Q: The target is a DUF7768 domain-containing protein from Caudoviricetes, possibly just one domain of it: MTDHAKTKALMDVLAEMNKQDSKWGADRDQHPFLWQVILGEEFGEVCQAILHDEFGGSHAGTAREELVQVAAVALQFIEQYDRLSGIQKSETKNKLVILESPFAATNGYTVQENIDYARKCVRHSLSLGEAPIASHLLYTQDGILDDNIPEERQWGIDAGLAWKEVAHGSVVYTDRGISKGMEYGIAAAIAAGLTVEYRSIEEK

The starting design is an 84-residue minibinder: MTLLEKIALRITSLSDDDLRAEVQKLIDAEDSEFAAQFSFIMLNVIAKLLIEAKAKGDTKRAAQLKQKAQIVFSGFDYLYKKLQ

The two are predicted to dock like this:
Amino acid sequence: MTDHAKTKALMDVLAEMNKQDSKWGADRDQHPFLWQVILGEEFGEVCQAILHDEFGGSHAGTAREELVQVAAVALQFIEQYDRLSGIQKSETKNKLVILESPFAATNGYTVQENIDYARKCVRHSLSLGEAPIASHLLYTQDGILDDNIPEERQWGIDAGLAWKEVAHGSVVYTDRGISKGMEYGIAAAIAAGLTVEYRSIEEK
Amino acid sequence: MTLLEKIALRITSLSDDDLRAEVQKLIDAEDSEFAAQFSFIMLNVIAKLLIEAKAKGDTKRAAQLKQKAQIVFSGFDYLYKKLQ
Repeated sequence: MTDHAKTKALMDVLAEMNKQDSKWGADRDQHPFLWQVILGEEFGEVCQAILHDEFGGSHAGTAREELVQVAAVALQFIEQYDRLSGIQKSETKNKLVILESPFAATNGYTVQENIDYARKCVRHSLSLGEAPIASHLLYTQDGILDDNIPEERQWGIDAGLAWKEVAHGSVVYTDRGISKGMEYGIAAAIAAGLTVEYRSIEEK
Repeated sequence: MTLLEKIALRITSLSDDDLRAEVQKLIDAEDSEFAAQFSFIMLNVIAKLLIEAKAKGDTKRAAQLKQKAQIVFSGFDYLYKKLQ
């Protein structure tokens, strides 16, 4: 008996996941902040439905439907974590890519640790047959630009933006988090019309 | 209607000038961190719509969406630099 009720609930969640895939695309990668906002909004609608059940309102009677949507979104976010653990990334469609990874020590790692991680990301991108450019590694080398001088930092940012106009896509390595600087790079890539792909190279 | 559907509808239904006005409201917002985060959400919604338009071969829609992304990015860029 409990298996019947469980099966019904799971089937409804699966049907909702398929409906969302039809609307927004299967296996979609999205910034975790976007997933967070989606999930939070769906939970808020559950709360609204429960309050309207108790006190009256236009959303009375919708709580189960909203819970099915919460579960569907959660499972799709879980599916993204599973994709980012890496097996399905043996090939890419983009040749010339802008590579995003942390640089500044704001993510709980030192600058040198972030540089070492970035080099691993570049190696991984190369192993997929891509031509990556990581402007945060290139322009910040001794004898090129001093990131601590505001004018020189801006030269590096402008140069990195120019590469986005000719690149085929942007790739974002997430193992060390997504910093504010990376969010800026992602935003700029979107404004340039690039496809953004999220990747992981470390086991969780 | 989901929040993402509301954002997508608003972005696609506004003229570019009306979108610039909405972006100016975000620039003027008291909570700049929230405004920057919301601008970033808008950009990611546009990114999803751009993928769809390119997959359909709808080059006119893709160009319109890229222009809207540039408008929102101008606000995000300002807010990002303000929060530095």

Where do the two meet?

A: Binder helices 3 and 4 lie against a target helix running from Lys180 to Ala192, and the loop after it. This surface offers Tyr184, Ile186, Ile190 and several alanines, with charged Lys180 and Glu183 at one end. The starting binder also touches target residues between Lys23 and Glu41. All structures and binding effects here are computed rather than measured, and may be mistaken.

Q: What does L50R, in binder helix 3, do?

A: It is expected to enhance affinity greatly, and this candidate becomes the best design so far. Leu50 only grazes the target's Ile190 and Gly193, whereas Arg50 rests against Gly193 and hydrogen-bonds to its backbone, a bond that binder Lys54 gives up. Elsewhere, binder Glu33 gains a salt bridge to target Lys180, and binder Asn44 a hydrogen bond to target Tyr198, so the benefit may come from a wider adjustment of the interface.

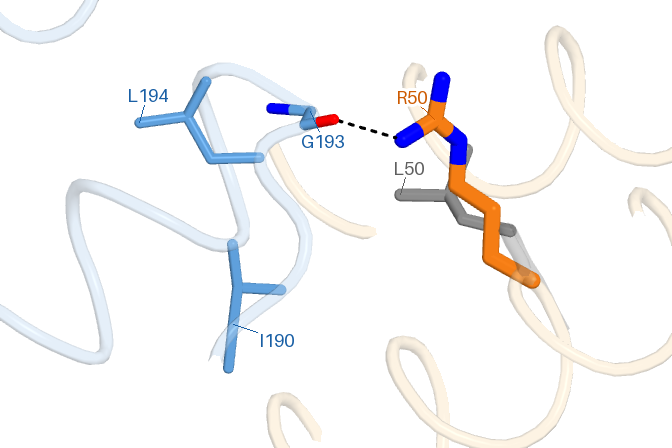
L50R beside target Ile190, Gly193 and Leu194, with the old side chain gray, the new one orange and target residues blue. Only one of the repeated predictions is pictured each time, with dashes for its possible hydrogen bonds; the description keeps to bonds found in a majority of the models.

Q: With Arg50 kept, what about D77W in helix 4?

A: A large reduction in affinity is expected, so Asp77 stays. The aspartate lies against target Tyr184 and hydrogen-bonds to it. Tryptophan probably sacrifices that bond and crowds the tyrosine, though the candidate cannot be placed reliably on the target.

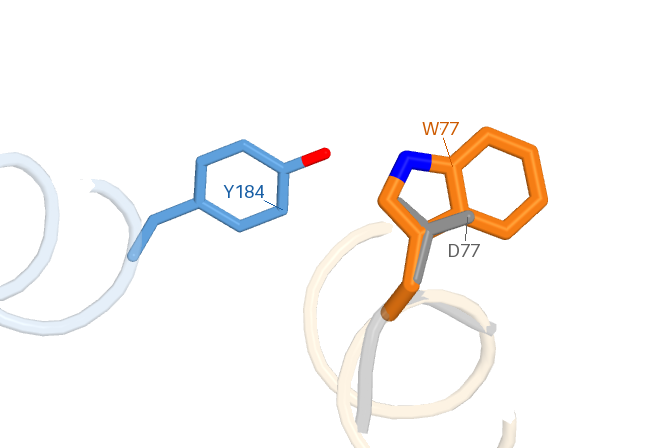
D77W overlaid on the earlier design's pose, beside target Tyr184.

Q: How does L43V+K54A, both in helix 3, fare?

A: The pair is expected to reduce affinity sharply and is dropped. Binder Leu43 sits against target Ala187 and Ile190, while Lys54 only brushes the target's Gly193 and Thr195. The shorter valine may fail to reach the hydrophobic patch, but no dependable complex emerges, and neither replacement is tested alone.

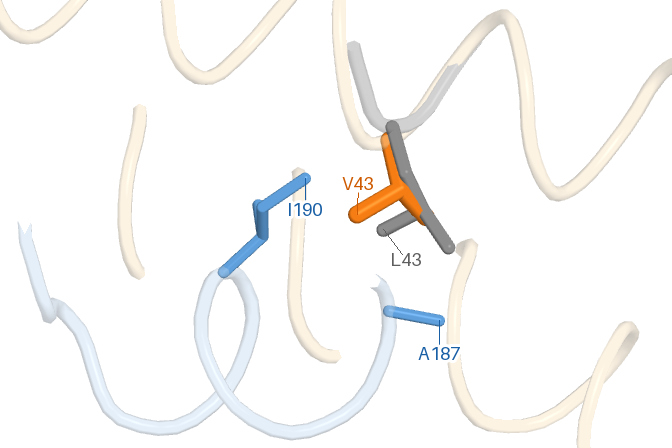
L43V superimposed on the earlier design's pose, with target Ala187 and Ile190.

Q: And A36R, earlier in that helix?

A: This replacement is expected to enhance affinity, and it is carried forward. Ala36 has no stable contact, but arginine reaches target Glu183 to form a salt bridge. It also lies against target Lys180, bringing two positive charges close, and binder Gln70 eases away from target Ala191. The salt bridge seems to outweigh these costs.

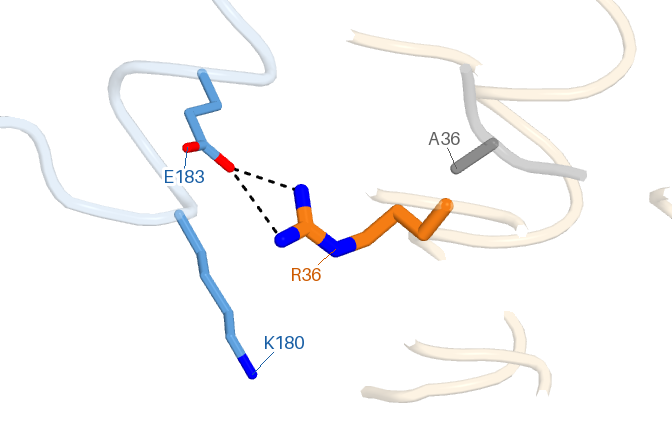
A36R with target Lys180 and Glu183.

Q: What happens with R36K+F76H, in helices 3 and 4?

A: Together they are expected to reduce affinity greatly, so neither is kept. Lys36 hardly reaches target Glu183, where arginine makes a salt bridge. Binder Phe76 contacts target Tyr184 and Ala187, but the smaller, more polar histidine retains only Ala187. Either loss could contribute.

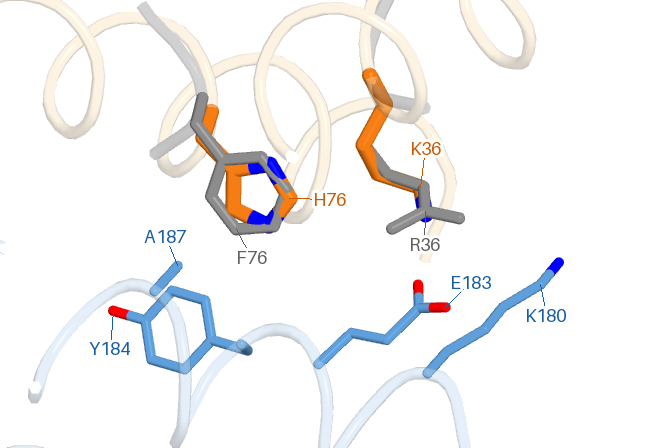
R36K+F76H with target Lys180, Glu183, Tyr184 and Ala187.

Q: What is the effect of T12V in helix 1?

A: Predicted affinity is essentially unchanged, and the best design so far stands. Threonine and valine are similar in size, and neither makes lasting contact with the target here.

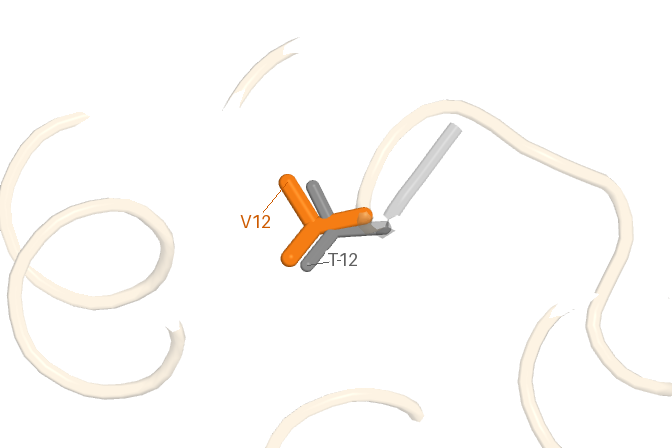
T12V, with no target residue near enough to draw.

Q: How about K6Q+R36K, in helices 1 and 3?

A: This candidate is expected to reduce affinity and is set aside. Binder position 6 has no steady contact before or after. This time Lys36 keeps the salt bridge to target Glu183 but no longer lies against target Lys180, whose backbone gains a hydrogen bond from binder Tyr80. Arginine's long, flat-tipped side chain may offer more than charge, although an effect of K6Q cannot be excluded.

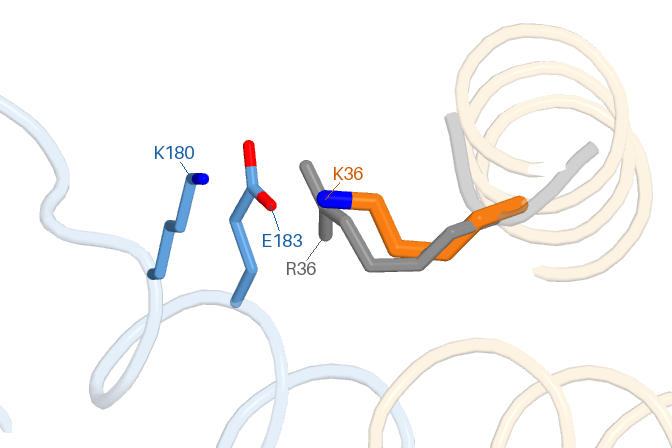
R36K next to target Lys180 and Glu183.

Q: What comes of reversing a charge in helix 3 with K48E?

A: Affinity is expected to stay about the same, so Lys48 remains. Although it contacts target Gln30 in the starting design, it has no regular partner in the best design so far, and glutamate finds none either. Binder Gln70 settles back against target Ala191 without evident benefit.

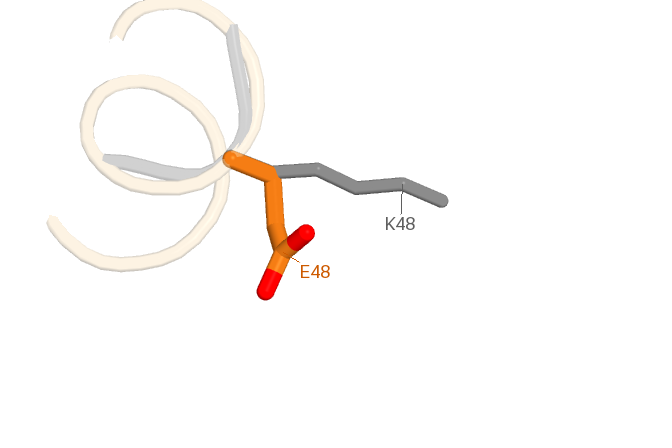
K48E, with the old binder laid onto the new pose and no target residue close enough to show.

Q: And F76E in helix 4?

A: It is expected to reduce affinity, and Phe76 is retained. Like histidine, glutamate touches target Ala187 but loses Tyr184, which suggests that phenylalanine's nonpolar ring is valuable against the tyrosine. Binder Tyr80 gains contact with target Gly181, and binder Arg36 no longer has its charge close to target Lys180, but these shifts apparently do not compensate.

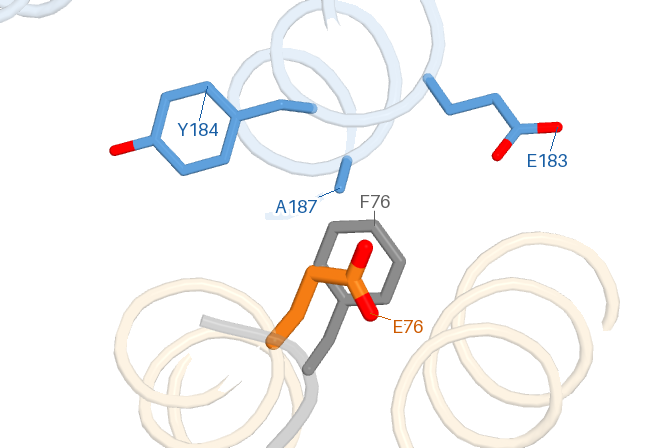
F76E with target Glu183, Tyr184 and Ala187.

Q: What does T12V+A47N, in helices 1 and 3, do?

A: Enhanced affinity is expected, and both replacements enter the best design so far. Val12 still has no steady contact and is neutral alone, so A47N is the likely cause. Ala47 touches only target Ile190. Asparagine keeps that contact, reaches target Val196 and hydrogen-bonds to its backbone, as an amide can at the accessible edge of a strand.

Nearby, binder Asn44 nestles against target Tyr198, and Arg50 trades its hydrogen bond to target Gly193 for packing and a backbone bond at Ile190. The binder's Arg36 and Phe40 lose their packing against target Lys180 and Ala187, respectively.

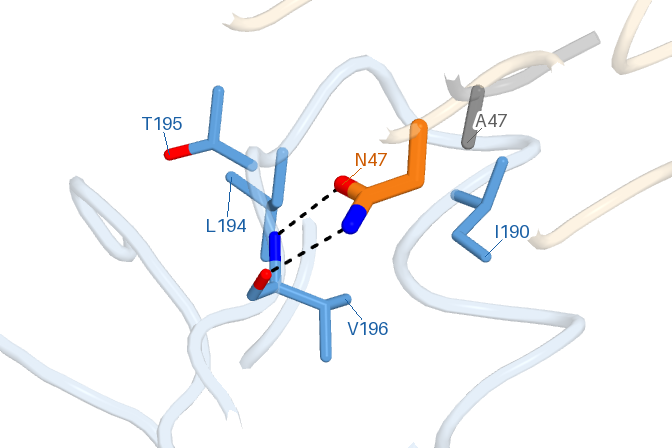
A47N among target Ile190, Leu194, Thr195 and Val196.

Q: From there, how does Q70V in helix 4 compare?

A: No appreciable change in affinity is predicted, and Gln70 stays. Both side chains merely skim target Ala191, so a more hydrophobic residue seems to have little to gain.

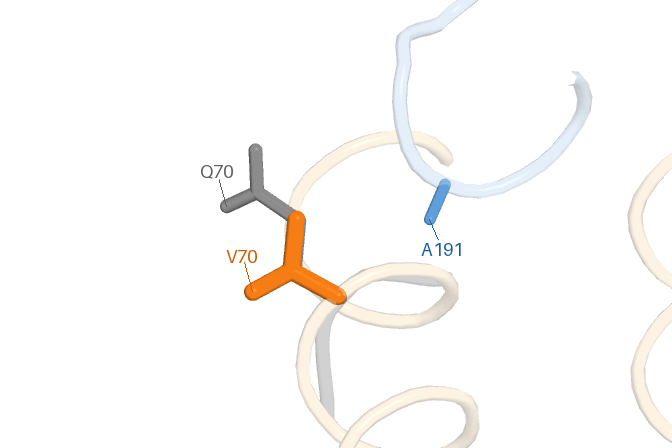
Q70V beside target Ala191.

Q: What about L43W in helix 3?

A: Expected affinity falls steeply, and the candidate is discarded. Leu43 fits against target Ala187 and Ile190, whereas with tryptophan the binder's placement is uncertain. The double ring is probably too bulky. Taken with the earlier candidate containing valine, this hints at a narrow size preference.

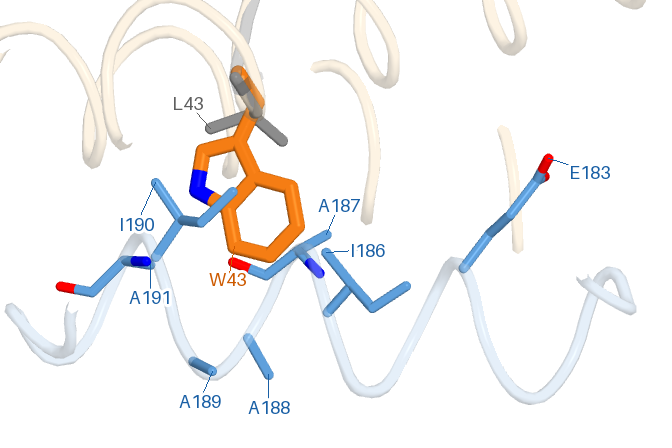
L43W laid onto the earlier design's pose, near target Glu183, Ile186, Ala187 and Ile190.

Q: How does R50F, further along helix 3, turn out?

A: It is expected to leave affinity about level, so Arg50 remains. Arginine now hydrogen-bonds to the backbone of target Ile190 and Leu194 and rests on Ile190 and Gly193. Phenylalanine instead lies along the target loop at Gly193, Leu194 and Thr195. That packing might replace the bonds, or the bonds might matter little.

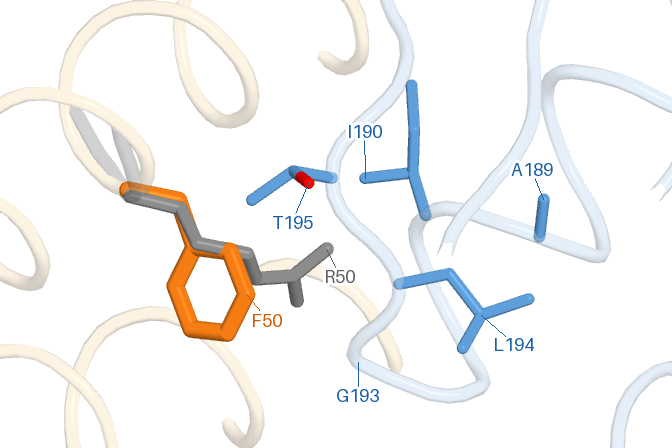
R50F with target Ala189, Ile190, Gly193, Leu194 and Thr195.

Q: And F40H, also in helix 3?

A: This one is expected to reduce affinity and is not adopted. Both rings contact target Glu183 and Ile186, and histidine adds a hydrogen bond to the Glu183 backbone, while binder Asn44 loses its packing against target Tyr198. The new bond plausibly fails to repay that loss and the cost of putting a polar ring against isoleucine.

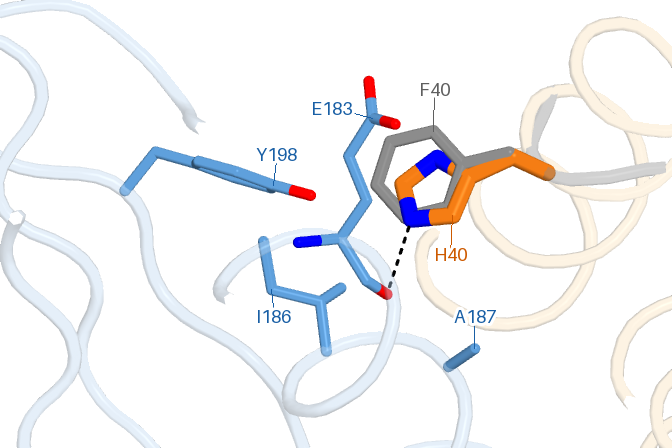
F40H near target Glu183, Ile186, Ala187 and Tyr198.

Q: What does R50S do in that helix?

A: Affinity is predicted to hold roughly steady, and the best design so far is unchanged. Serine gives up arginine's backbone bonds and packing, and only grazes target Thr195. Those contacts therefore look dispensable at this stage. Binder Asn47 may now secure the region, but the contacts do not fully explain the large earlier effect of replacing leucine.

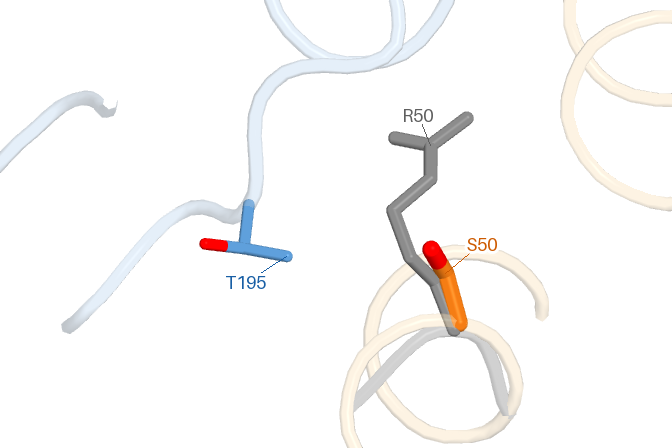
R50S beside target Thr195, with the old binder laid onto the new pose.

Q: What about N44I in helix 3?

A: A reduction in affinity is expected, so Asn44 stays. Asparagine lies against target Tyr198 and hydrogen-bonds to it. Isoleucine cannot make that bond and only brushes the target's Ile186, Ile190 and Tyr198. Binder Asn47 also loses its hold on target Val196, and Arg50 its packing against target Ile190, although binder Phe40 regains target Ala187. The two asparagines appear to work together along the strand.

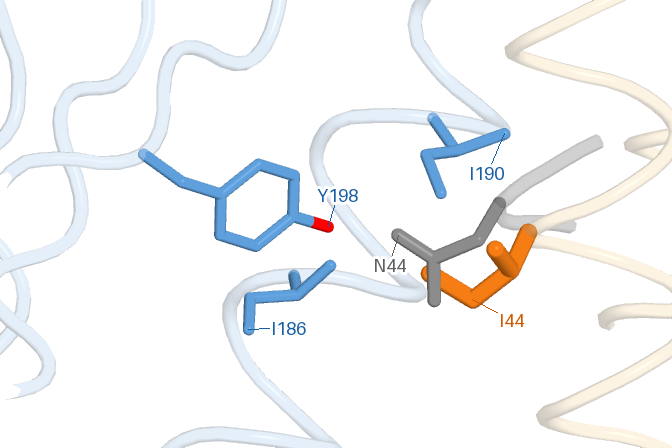
N44I with target Ile186, Ile190 and Tyr198.

Q: Which design is best overall?

A: The one carrying T12V+A36R+A47N+L50R. Its interface is modelled with confidence, and its expected affinity is far above that of the start.

Its sequence is: MTLLEKIALRIVSLSDDDLRAEVQKLIDAEDSEFARQFSFIMLNVINKLRIEAKAKGDTKRAAQLKQKAQIVFSGFDYLYKKLQ

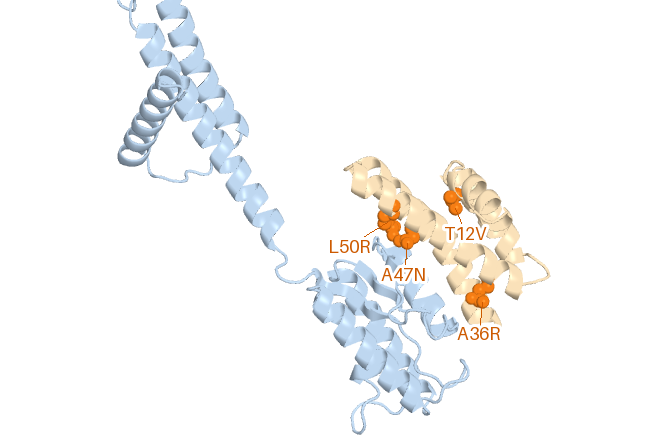
The final complex, with the target pale blue, the binder pale orange and side chains that differ from the start as orange spheres.

Q: What does this target want from a binder?

A: The predictions favor a fitted hydrophobic center against the target helix: binder Leu43 on Ala187 and Ile190, Phe40 on Ile186, and Phe76 on Tyr184 and Ala187, with Asp77 hydrogen-bonding to Tyr184. Binder Phe73 and Tyr80 also cover this helix, though neither is varied.

Around that center, they favor polar partners. Binder Arg36 and Glu33 pair with target Glu183 and Lys180, while binder Asn44 and Asn47 hydrogen-bond to target Tyr198 and the Val196 backbone. In the final design, position 50 accepts arginine, phenylalanine or serine, and the replacements at binder positions 12, 48 and 70 make little difference on their own.

The predictions argue against tryptophan at binder positions 43 or 77, polar replacements for Phe40 or Phe76, and exchanging the amide of Asn44 for a hydrophobic side chain. Valine at 43 and lysine at 36 also look unfavorable, though each appears only alongside another replacement.